Q: How can an antibody grip a small helical surface where leucines lie among charged side chains, covering the greasy parts without stranding a charge?

A: That is the problem posed by the target, a helix-turn-helix domain-containing protein from Hymenobacter. The structures and binding effects discussed here all come from computation, not measurement.

Q: The target sequence is: MPEIASEISKQRLRLGLTQQETADLSNVSVRLLRELEAGRANPGLRQLKKIADTLNLTLLLVPKTDEATGS

The starting antibody Fv is: VH: QVQLQQSGGGSVKPGGSLKLSCSASGFTDTNDMSSWVRQTPEKRLEWVASMFKETLQRYPDTVKGRFTISRDTVKNIVYLQMSSLRSEDTAMYYCVRAFDFNTYWGQGTTVTVSS VL: DVLLTQTPLSLPVSLGEQASISCRSSQSLDEGDDDYFLEWYLQKPGQSPKLLIYKVSNRASGVPDRFSGSGSGTDFTLKISRVEAEDLGIYYCFQKVDYTRTFGGGTKLEIK

Structure prediction before any mutation:
């Protein structure tokens, strides 16, 4: 998911962490994190939440905005 | 406005100990990477400690076992406990915080280790 | 361990001229997909170091666009397109890969 990959990479850089440090803190492999940030991984939700928690990110489900659909 | 104010430092004999402090203000988040970097009299910069939250602490081999980074998250203070000090530890010590795609540096604190 | 070698050690330039500083690492900093931390710092006389460039080529907030960074693998360059008097000081490259963090030896920028 390119949007998630981008947000994870940006937040990691903002916090001053390397991928190895982030992976260790999240208890995931550094390979998983590298592939995720490259947009090539499809991690399980549990793994994604571990990474997000390390990076002070909250995962949210947001209803789509109800735009004009025709009357 | 983000500011880092350092205190501690001074002169000690070899084998002595010192504790440096770095107080932060203007940060809205205390969960960023904190580091200590020293500058030798020859103007070389050396990383000597980093921490992130309570679970990551890293040191180069040159100071591992002698230096300890820690923090008080309530007061937003980062510390460097230095022990078994050697003459080669003589330097200007800077605290450094990574924040919002930048790094912020304290004003520096001089540590001199000599007989 | 990663060793960073900067050249030149001292760089005298005239105001308004271009300056170019090289940083070479003993090992490739490429972790694949261009995700490596190579930073440039400026320490002006009597001041703490300040970040200029992060992740090879991104300018930190408040850094003028006359500063640009480039490079890959083992070879990295900082360029100043038009040197101004406020640019005097010592420039350091810095890497953080995995758990290691090292600085280059520094390049002193001097106005002729």
């Amino acid at each position: 998911m390119p949007e998630i990959a981008s947000e994870i990479s940006k937040q990691r850089l903002r916090l001053g962490l390397t991928q190895q440090e982030t992976a260790d803190l999240s208890n995931v492999s550094v390979r998983l994190l590298r592939e995720l940030e490259a947009g090539r991984a499809n991690p399980g939700l549990r793994q994604l939440k571990k990474i997000a928690d390390t990076l002070n990110l909250t995962l949210l489900l947001v209803p789509k905005t109800d735009e004009a659909t025709g009357s | 406005q983000v500011q880092l104010q350092q205190s501690g430092g001074g002169s000690v004999k070899p084998g002595g100990s010192l504790k440096l402090s770095c107080s932060a203000s203007g940060f809205t988040d205390t969960n960023d990477m904190s580091s200590w970097v020293r500058q030798t009299p020859e103007k070389r910069l050396e990383w000597v400690a980093s921490m992130f939250k309570e679970t990551l602490q890293r040191y180069p081999d040159t100071v591992k076992g002698r230096f300890t980074i820690s923090r008080d998250t309530v007061k937003n203070i980062v510390y460097l406990q230095m022990s078994s000090l050697r003459s080669e530890d003589t330097a200007m010590y800077y605290c450094v915080r990574a924040f919002d795609f930048n790094t912020y540096w304290g004003q520096g604190t001089t540590v001199t280790v000599s007989s | 361990d990663v060793l960073l070698t900067q050249t030149p050690l001292s760089l005298p330039v005239s105001l308004g001229e271009q300056a170019s500083i090289s940083c070479r690492s003993s090992q490739s900093l490429d972790e694949g997909d261009d995700d490596y931390f190579l930073e440039w710092y400026l320490q002006k006389p009597g001041q703490s170091p300040k970040l200029l460039i992060y992740k090879v080529s991104n300018r930190a907030s408040g850094v003028p666009d006359r500063f640009s960074g480039s490079g890959s693998g083992t070879d990295f360059t900082l360029k100043i397109s038009r040197v101004e008097a406020e640019d005097l000081g010592i420039y350091y490259c810095f890497q953080k890969v995995d758990y290691t963090r090292t600085f280059g030896g520094g390049t002193k920028l001097e106005i002729k």

How are the residues labelled?

A: Numbering is sequential along each chain. HC and LC mark the antibody's heavy and light chains, and residues without a chain label belong to the target. Each variant is compared with the parent, the best design so far.

Q: LC Phe37 rests on Leu13, Leu17 and Thr18, while LC Tyr99 lies against Gln20 and Glu21 and hydrogen-bonds to Asp24. Do LC F37P and LC Y99E make a better or a worse binder?

A: Neither; predicted binding stays comparable. Both positions lose steady contact, so either those contacts add little or the substitutions offset each other.

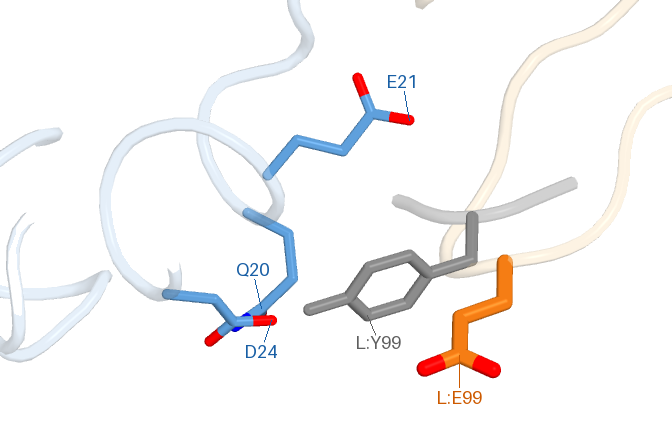
LC Y99E near Gln20, Glu21 and Asp24, with the old side chain gray, the new one orange and target residues blue. Only one of the repeated predictions is pictured each time, with dashes for its possible hydrogen bonds; some don't hold up in repeat predictions, and the text doesn't count them.

Q: HC Phe52 covers Leu15, Leu17 and Leu25, and HC Phe101 meets Lys10, Leu13 and Arg14. What do HC F52N and HC F101Y do to binding?

A: They severely impair predicted binding, and no reliable pose emerges. A small polar asparagine is probably a poor cover for three leucines, though this pair cannot assign blame.

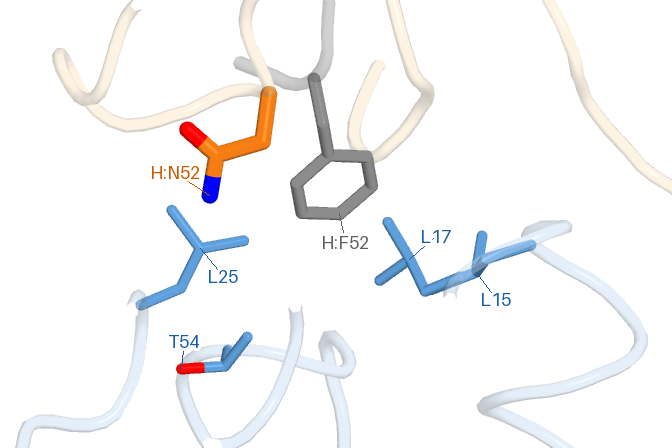
HC F52N with Leu15, Leu17, Leu25 and Thr54.

Q: HC Leu56 touches Glu21 and Leu25. How does HC L56P, together with HC F101Y, affect complex formation?

A: It is predicted to be essentially unaffected. The proline loses contact, while the tyrosine keeps Leu13 and Arg14 and hydrogen-bonds to the Lys10 backbone. Its tolerance here points to HC F52N as the earlier culprit.

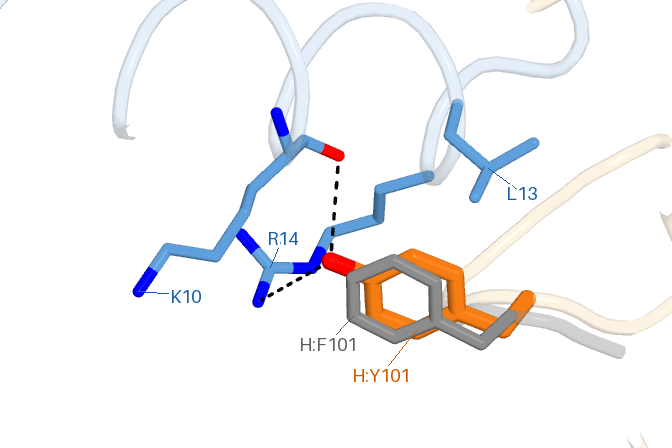
HC F101Y with Lys10, Leu13 and Arg14.

Q: HC Asp32 grazes Leu15, and LC Asp33 forms a salt bridge with Arg40. Is the binder better or worse with HC D32Y and LC D33Y?

A: Better, by prediction, and this becomes the parent. HC Tyr32 lies against Arg14 and Leu15. LC Tyr33 spans Arg34, Glu35 and Arg40, hydrogen-bonding to Glu35. Broad rings probably cover the nonpolar stems of these side chains better than short carboxylates, though neither substitution earns separate credit.

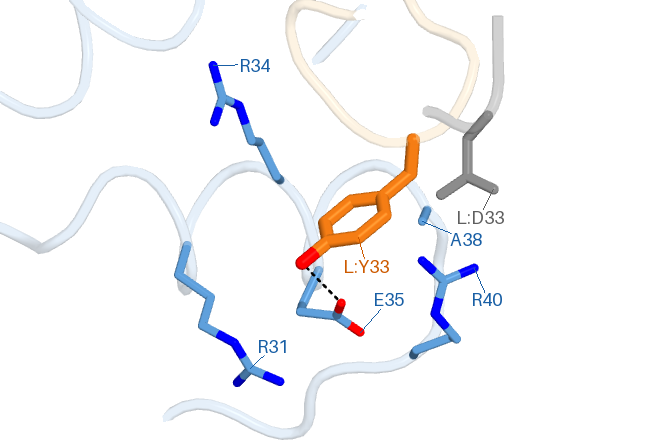
LC D33Y among Arg31, Arg34, Glu35, Ala38 and Arg40.

Q: In this parent, HC Lys53 only brushes Thr54, and HC Ala98 skims Arg14, Leu15 and Gly16. What follows from HC K53R and HC A98N?

A: They enhance predicted binding and are carried forward. The arginine rests on Thr54 and hydrogen-bonds to the backbones of Asp53 and Thr54. The asparagine settles against Gly16, whose backbone gains a hydrogen bond from LC Arg101. Arginine's multiple donors may suit the carbonyls exposed at a helix end.

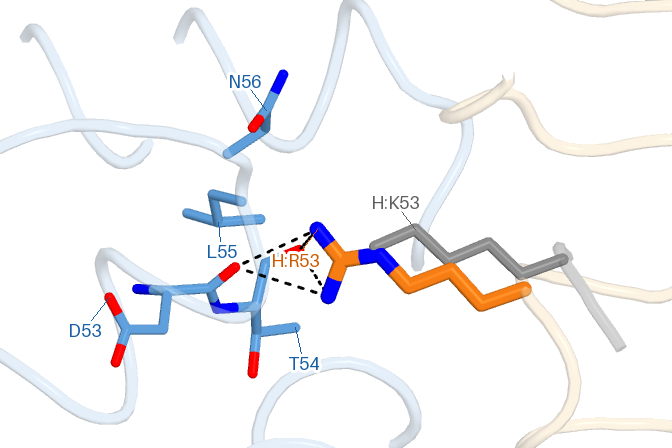
HC K53R beside Asp53, Thr54, Leu55 and Asn56.

Q: LC Phe37 now contacts Leu13 and Thr18. What does LC F37Q alone mean for complex formation?

A: It is predicted to be favored, giving a new parent. Glutamine only grazes Arg12, Leu13 and Leu17, while LC Glu31 gains a backbone hydrogen bond with Arg34 and LC Tyr33 lies against Arg40. Removing the ring may let this loop settle more comfortably.

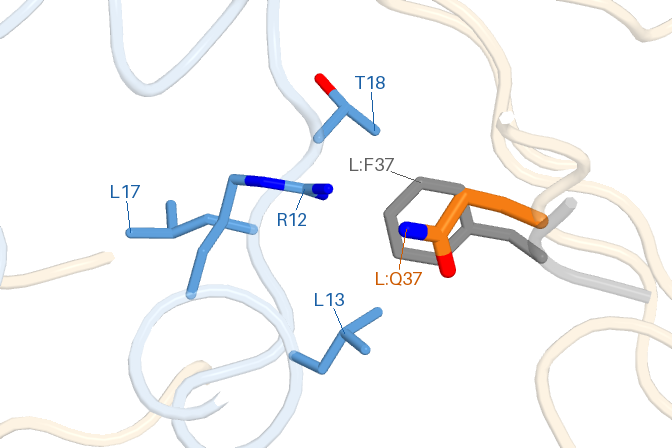
LC F37Q with Arg12, Leu13, Leu17 and Thr18.

Q: HC Phe99 hardly reaches Arg14. LC Glu31 hydrogen-bonds to the Gln19 backbone and, through its own backbone, to Arg34. Do HC F99L and LC E31Y give a better or a worse binder?

A: Neither; the prediction is comparable, and the parent stays. The leucine remains peripheral, and the tyrosine trades the hydrogen bonds for packing against Arg34, perhaps an even exchange.

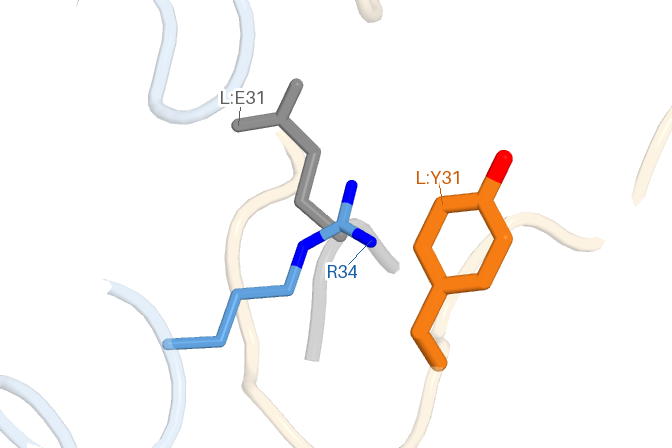
LC E31Y beside Arg34, with the old binder laid onto the new pose.

Q: LC Gly32 skirts Gln19 and Arg34, while LC Asp35 pairs with Arg12 and hydrogen-bonds to Gln19. What do LC G32H and LC D35Y do?

A: They leave predicted binding about unchanged. The histidine stays marginal and the tyrosine finds no lasting partner. The lost salt bridge may be worth little because water competes for both charges.

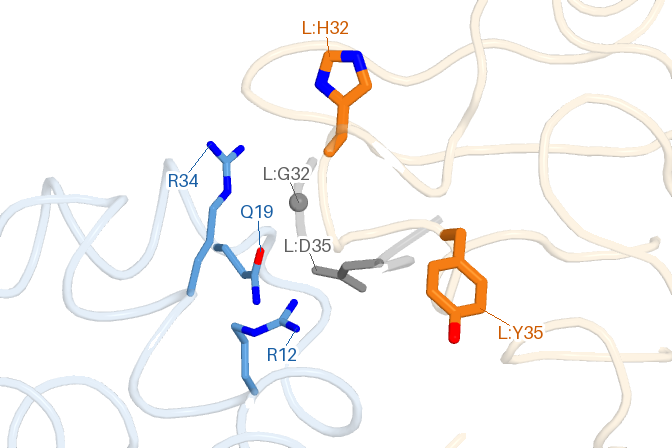
LC D35Y and LC G32H near Arg12, Gln19 and Arg34.

Q: LC Gln37 and LC Lys55 both brush Leu13, the glutamine also skimming Arg12 and Leu17. How does the complex fare with LC Q37F and LC K55S?

A: Its formation is predicted to be disfavored. The restored ring contacts Leu13, Gly16, Leu17 and Thr18, and the serine stays marginal, but HC Tyr32 loses its hold on Arg14 and Leu15. This fits the idea that the ring compromises the fit elsewhere, though the serine may contribute.

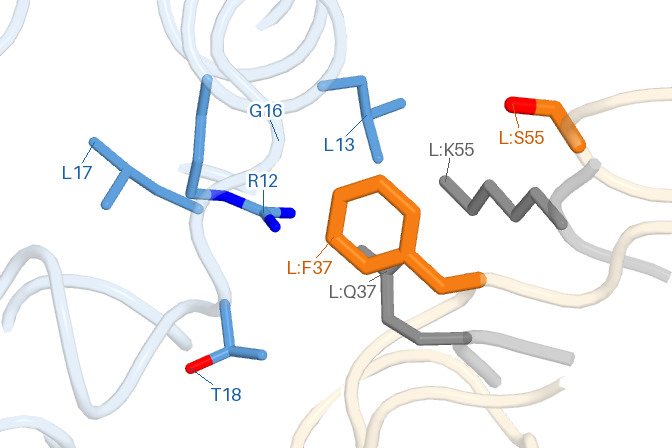
LC Q37F and LC K55S with Arg12, Leu13, Gly16, Leu17 and Thr18.

Q: HC Asp29 hydrogen-bonds to Asn56. LC Asp98 pairs with Arg34 and bonds through its backbone to Thr18. Is the binder better or worse with HC D29S and LC D98K?

A: Worse, as modelled. The serine loses Asn56, while the lysine keeps the backbone bond and touches Gln20. HC Tyr32 and HC Met33 both lose their contacts with Leu15. A positive charge near Arg34 may unsettle the pose.

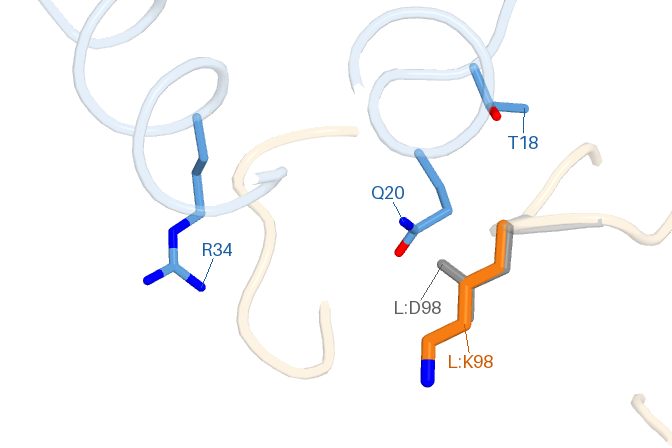
LC D98K with Thr18, Gln20 and Arg34.

Q: LC Glu31 still has its hydrogen bonds to Gln19 and Arg34. What does LC E31L do to binding?

A: It leaves predicted binding much the same. Leucine only brushes Arg34, so those bonds appear dispensable, as the tyrosine variant also suggests.

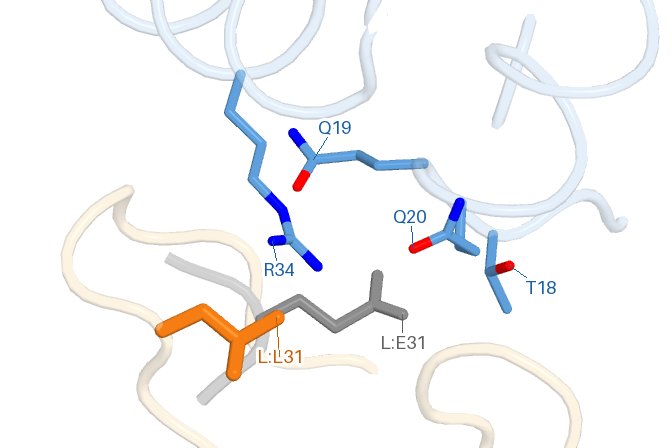
LC E31L near Thr18, Gln19, Gln20 and Arg34.

Q: HC Tyr32 lies on Arg14 and Leu15, and HC Phe52 covers the three leucines. How do HC Y32W and HC F52A affect complex formation?

A: It is predicted to be strongly disfavored. Tryptophan scarcely reaches Leu15, and alanine only grazes Leu17 and Leu25. Both variants lacking HC Phe52 suffer heavily, suggesting that the leucine patch needs a large nonpolar partner, although neither isolates that substitution.

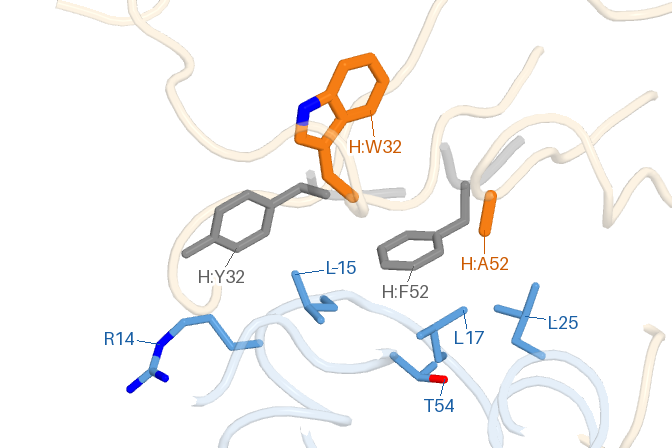
HC F52A and HC Y32W with Arg14, Leu15, Leu17, Leu25 and Thr54.

Q: LC Lys55 skims Leu13, and LC Tyr99 both touches and hydrogen-bonds to Gln20 and Asp24. Do LC K55R and LC Y99F make a better or a worse binder?

A: A worse binder, by prediction. The arginine gains a hydrogen bond to Ser9 and rests on Leu13. Phenylalanine lies against Gln20, Glu21 and Asp24 with no hydroxyl to offer, possibly shielding them from water without compensation. That cost would not arise with the earlier glutamate, which makes no steady contact.

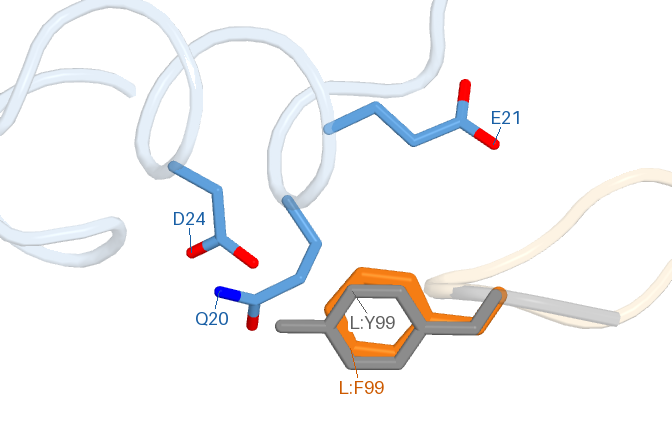
LC Y99F against Gln20, Glu21 and Asp24.

Q: HC Leu56 touches Glu21 and Leu25, while LC Arg101 pairs with Glu21 and hydrogen-bonds to the Gly16 backbone. What is the effect of HC L56R and LC R101L?

A: They greatly impair predicted binding. Neither new residue holds a contact. LC Lys96 takes over Gly16 and Glu21, but HC Tyr32 and HC Met33 lose Leu15. Since proline is tolerated at HC position 56, losing LC Arg101 is the likelier cause, though a new charge near Leu25 could also hurt.

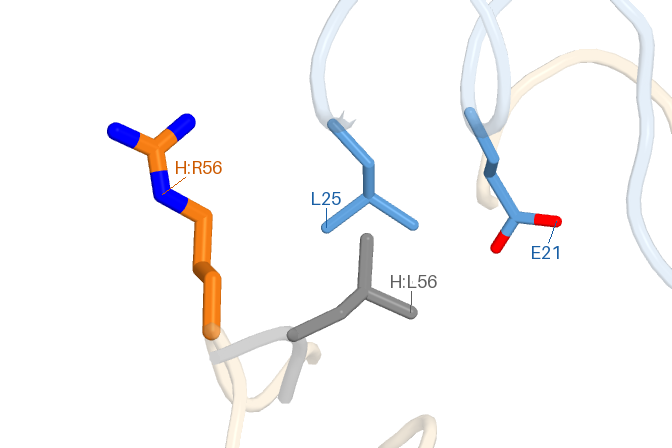
HC L56R near Glu21 and Leu25.

Q: HC Arg58 forms a salt bridge with Asp24, and LC Asp98 has its bridge to Arg34 and backbone bond to Thr18. How does the complex respond to HC R58L and LC D98S?

A: Its formation is predicted to be favored, and this becomes the parent. The leucine rests against Glu21, the serine keeps the Thr18 bond, and LC Glu31 now pairs with Arg34. Shedding two charges may reduce the cost of stripping away water, and serine avoids the repulsion lysine could bring.

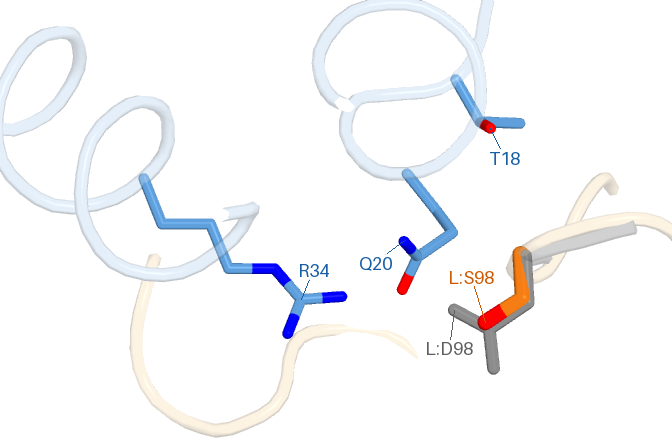
LC D98S with Thr18, Gln20 and Arg34.

Q: HC Thr55 grazes Leu25, and LC Val97 has no lasting contact. Is the binder better or worse with HC T55E and LC V97L?

A: Neither; predicted binding is comparable. The glutamate just brushes Leu25 and the leucine Thr18, probably too lightly to matter. HC Asp100 loses its salt bridge to Arg14 without evident cost.

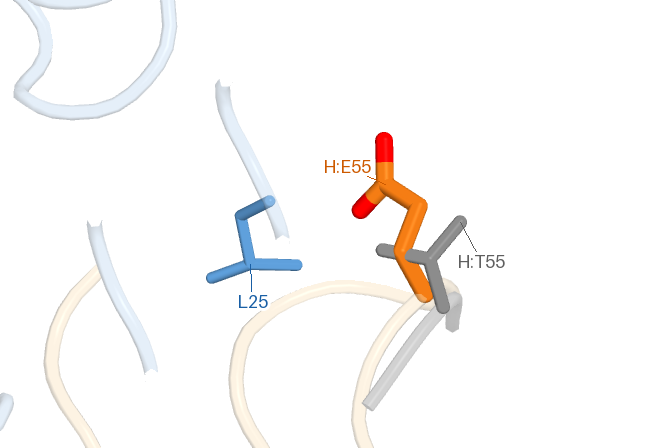
HC T55E beside Leu25.

Q: HC Phe99 still only skims Arg14. What does HC F99G, combined with LC V97L, do to binding?

A: It leaves predicted binding about unchanged. Both new residues stay marginal, and HC Asn98 gains contact with Leu15. The ring apparently contributes little to this interface.

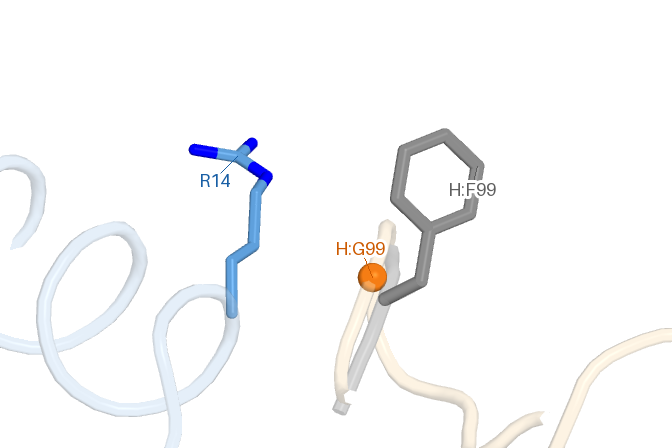
HC F99G beside Arg14.

Q: Which design comes out best overall?

A: The one carrying HC D32Y, K53R, R58L and A98N with LC D33Y, F37Q and D98S. It is predicted to bind far better than the start, with a confidently modelled interface.

Its sequences are: VH: QVQLQQSGGGSVKPGGSLKLSCSASGFTDTNYMSSWVRQTPEKRLEWVASMFRETLQLYPDTVKGRFTISRDTVKNIVYLQMSSLRSEDTAMYYCVRNFDFNTYWGQGTTVTVSS VL: DVLLTQTPLSLPVSLGEQASISCRSSQSLDEGYDDYQLEWYLQKPGQSPKLLIYKVSNRASGVPDRFSGSGSGTDFTLKISRVEAEDLGIYYCFQKVSYTRTFGGGTKLEIK

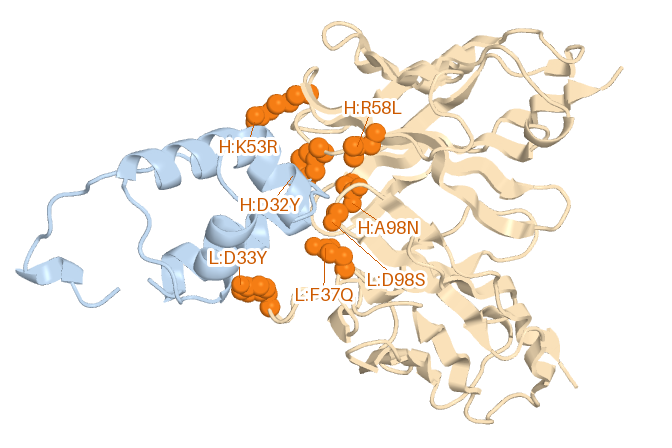
The whole final complex, with the target pale blue, the binder pale orange and side chains differing from the start as orange spheres.

Q: What does this target want from a binder?

A: The predictions favor a large nonpolar side chain, HC Phe52, over Leu15, Leu17 and Leu25, with HC Tyr32 on Arg14 and Leu15 and an aromatic at HC position 101 near Leu13. Around these they favor hydrogen-bonding partners: HC Arg53 at the Asp53 and Thr54 backbone, LC Arg101 at Gly16 and Glu21, LC Tyr33 at Glu35, and LC Tyr99 at Gln20 and Asp24. Uncharged residues suit HC positions 58 and 98 and LC position 98, while several salt bridges seem expendable.

They argue against shrinking HC Phe52, putting leucine in place of LC Arg101, removing only the hydroxyl of LC Tyr99, or placing lysine near Arg34, although each of those lessons comes from paired substitutions. The one isolated gain favors glutamine over phenylalanine at LC position 37, where more contact does not mean better predicted binding.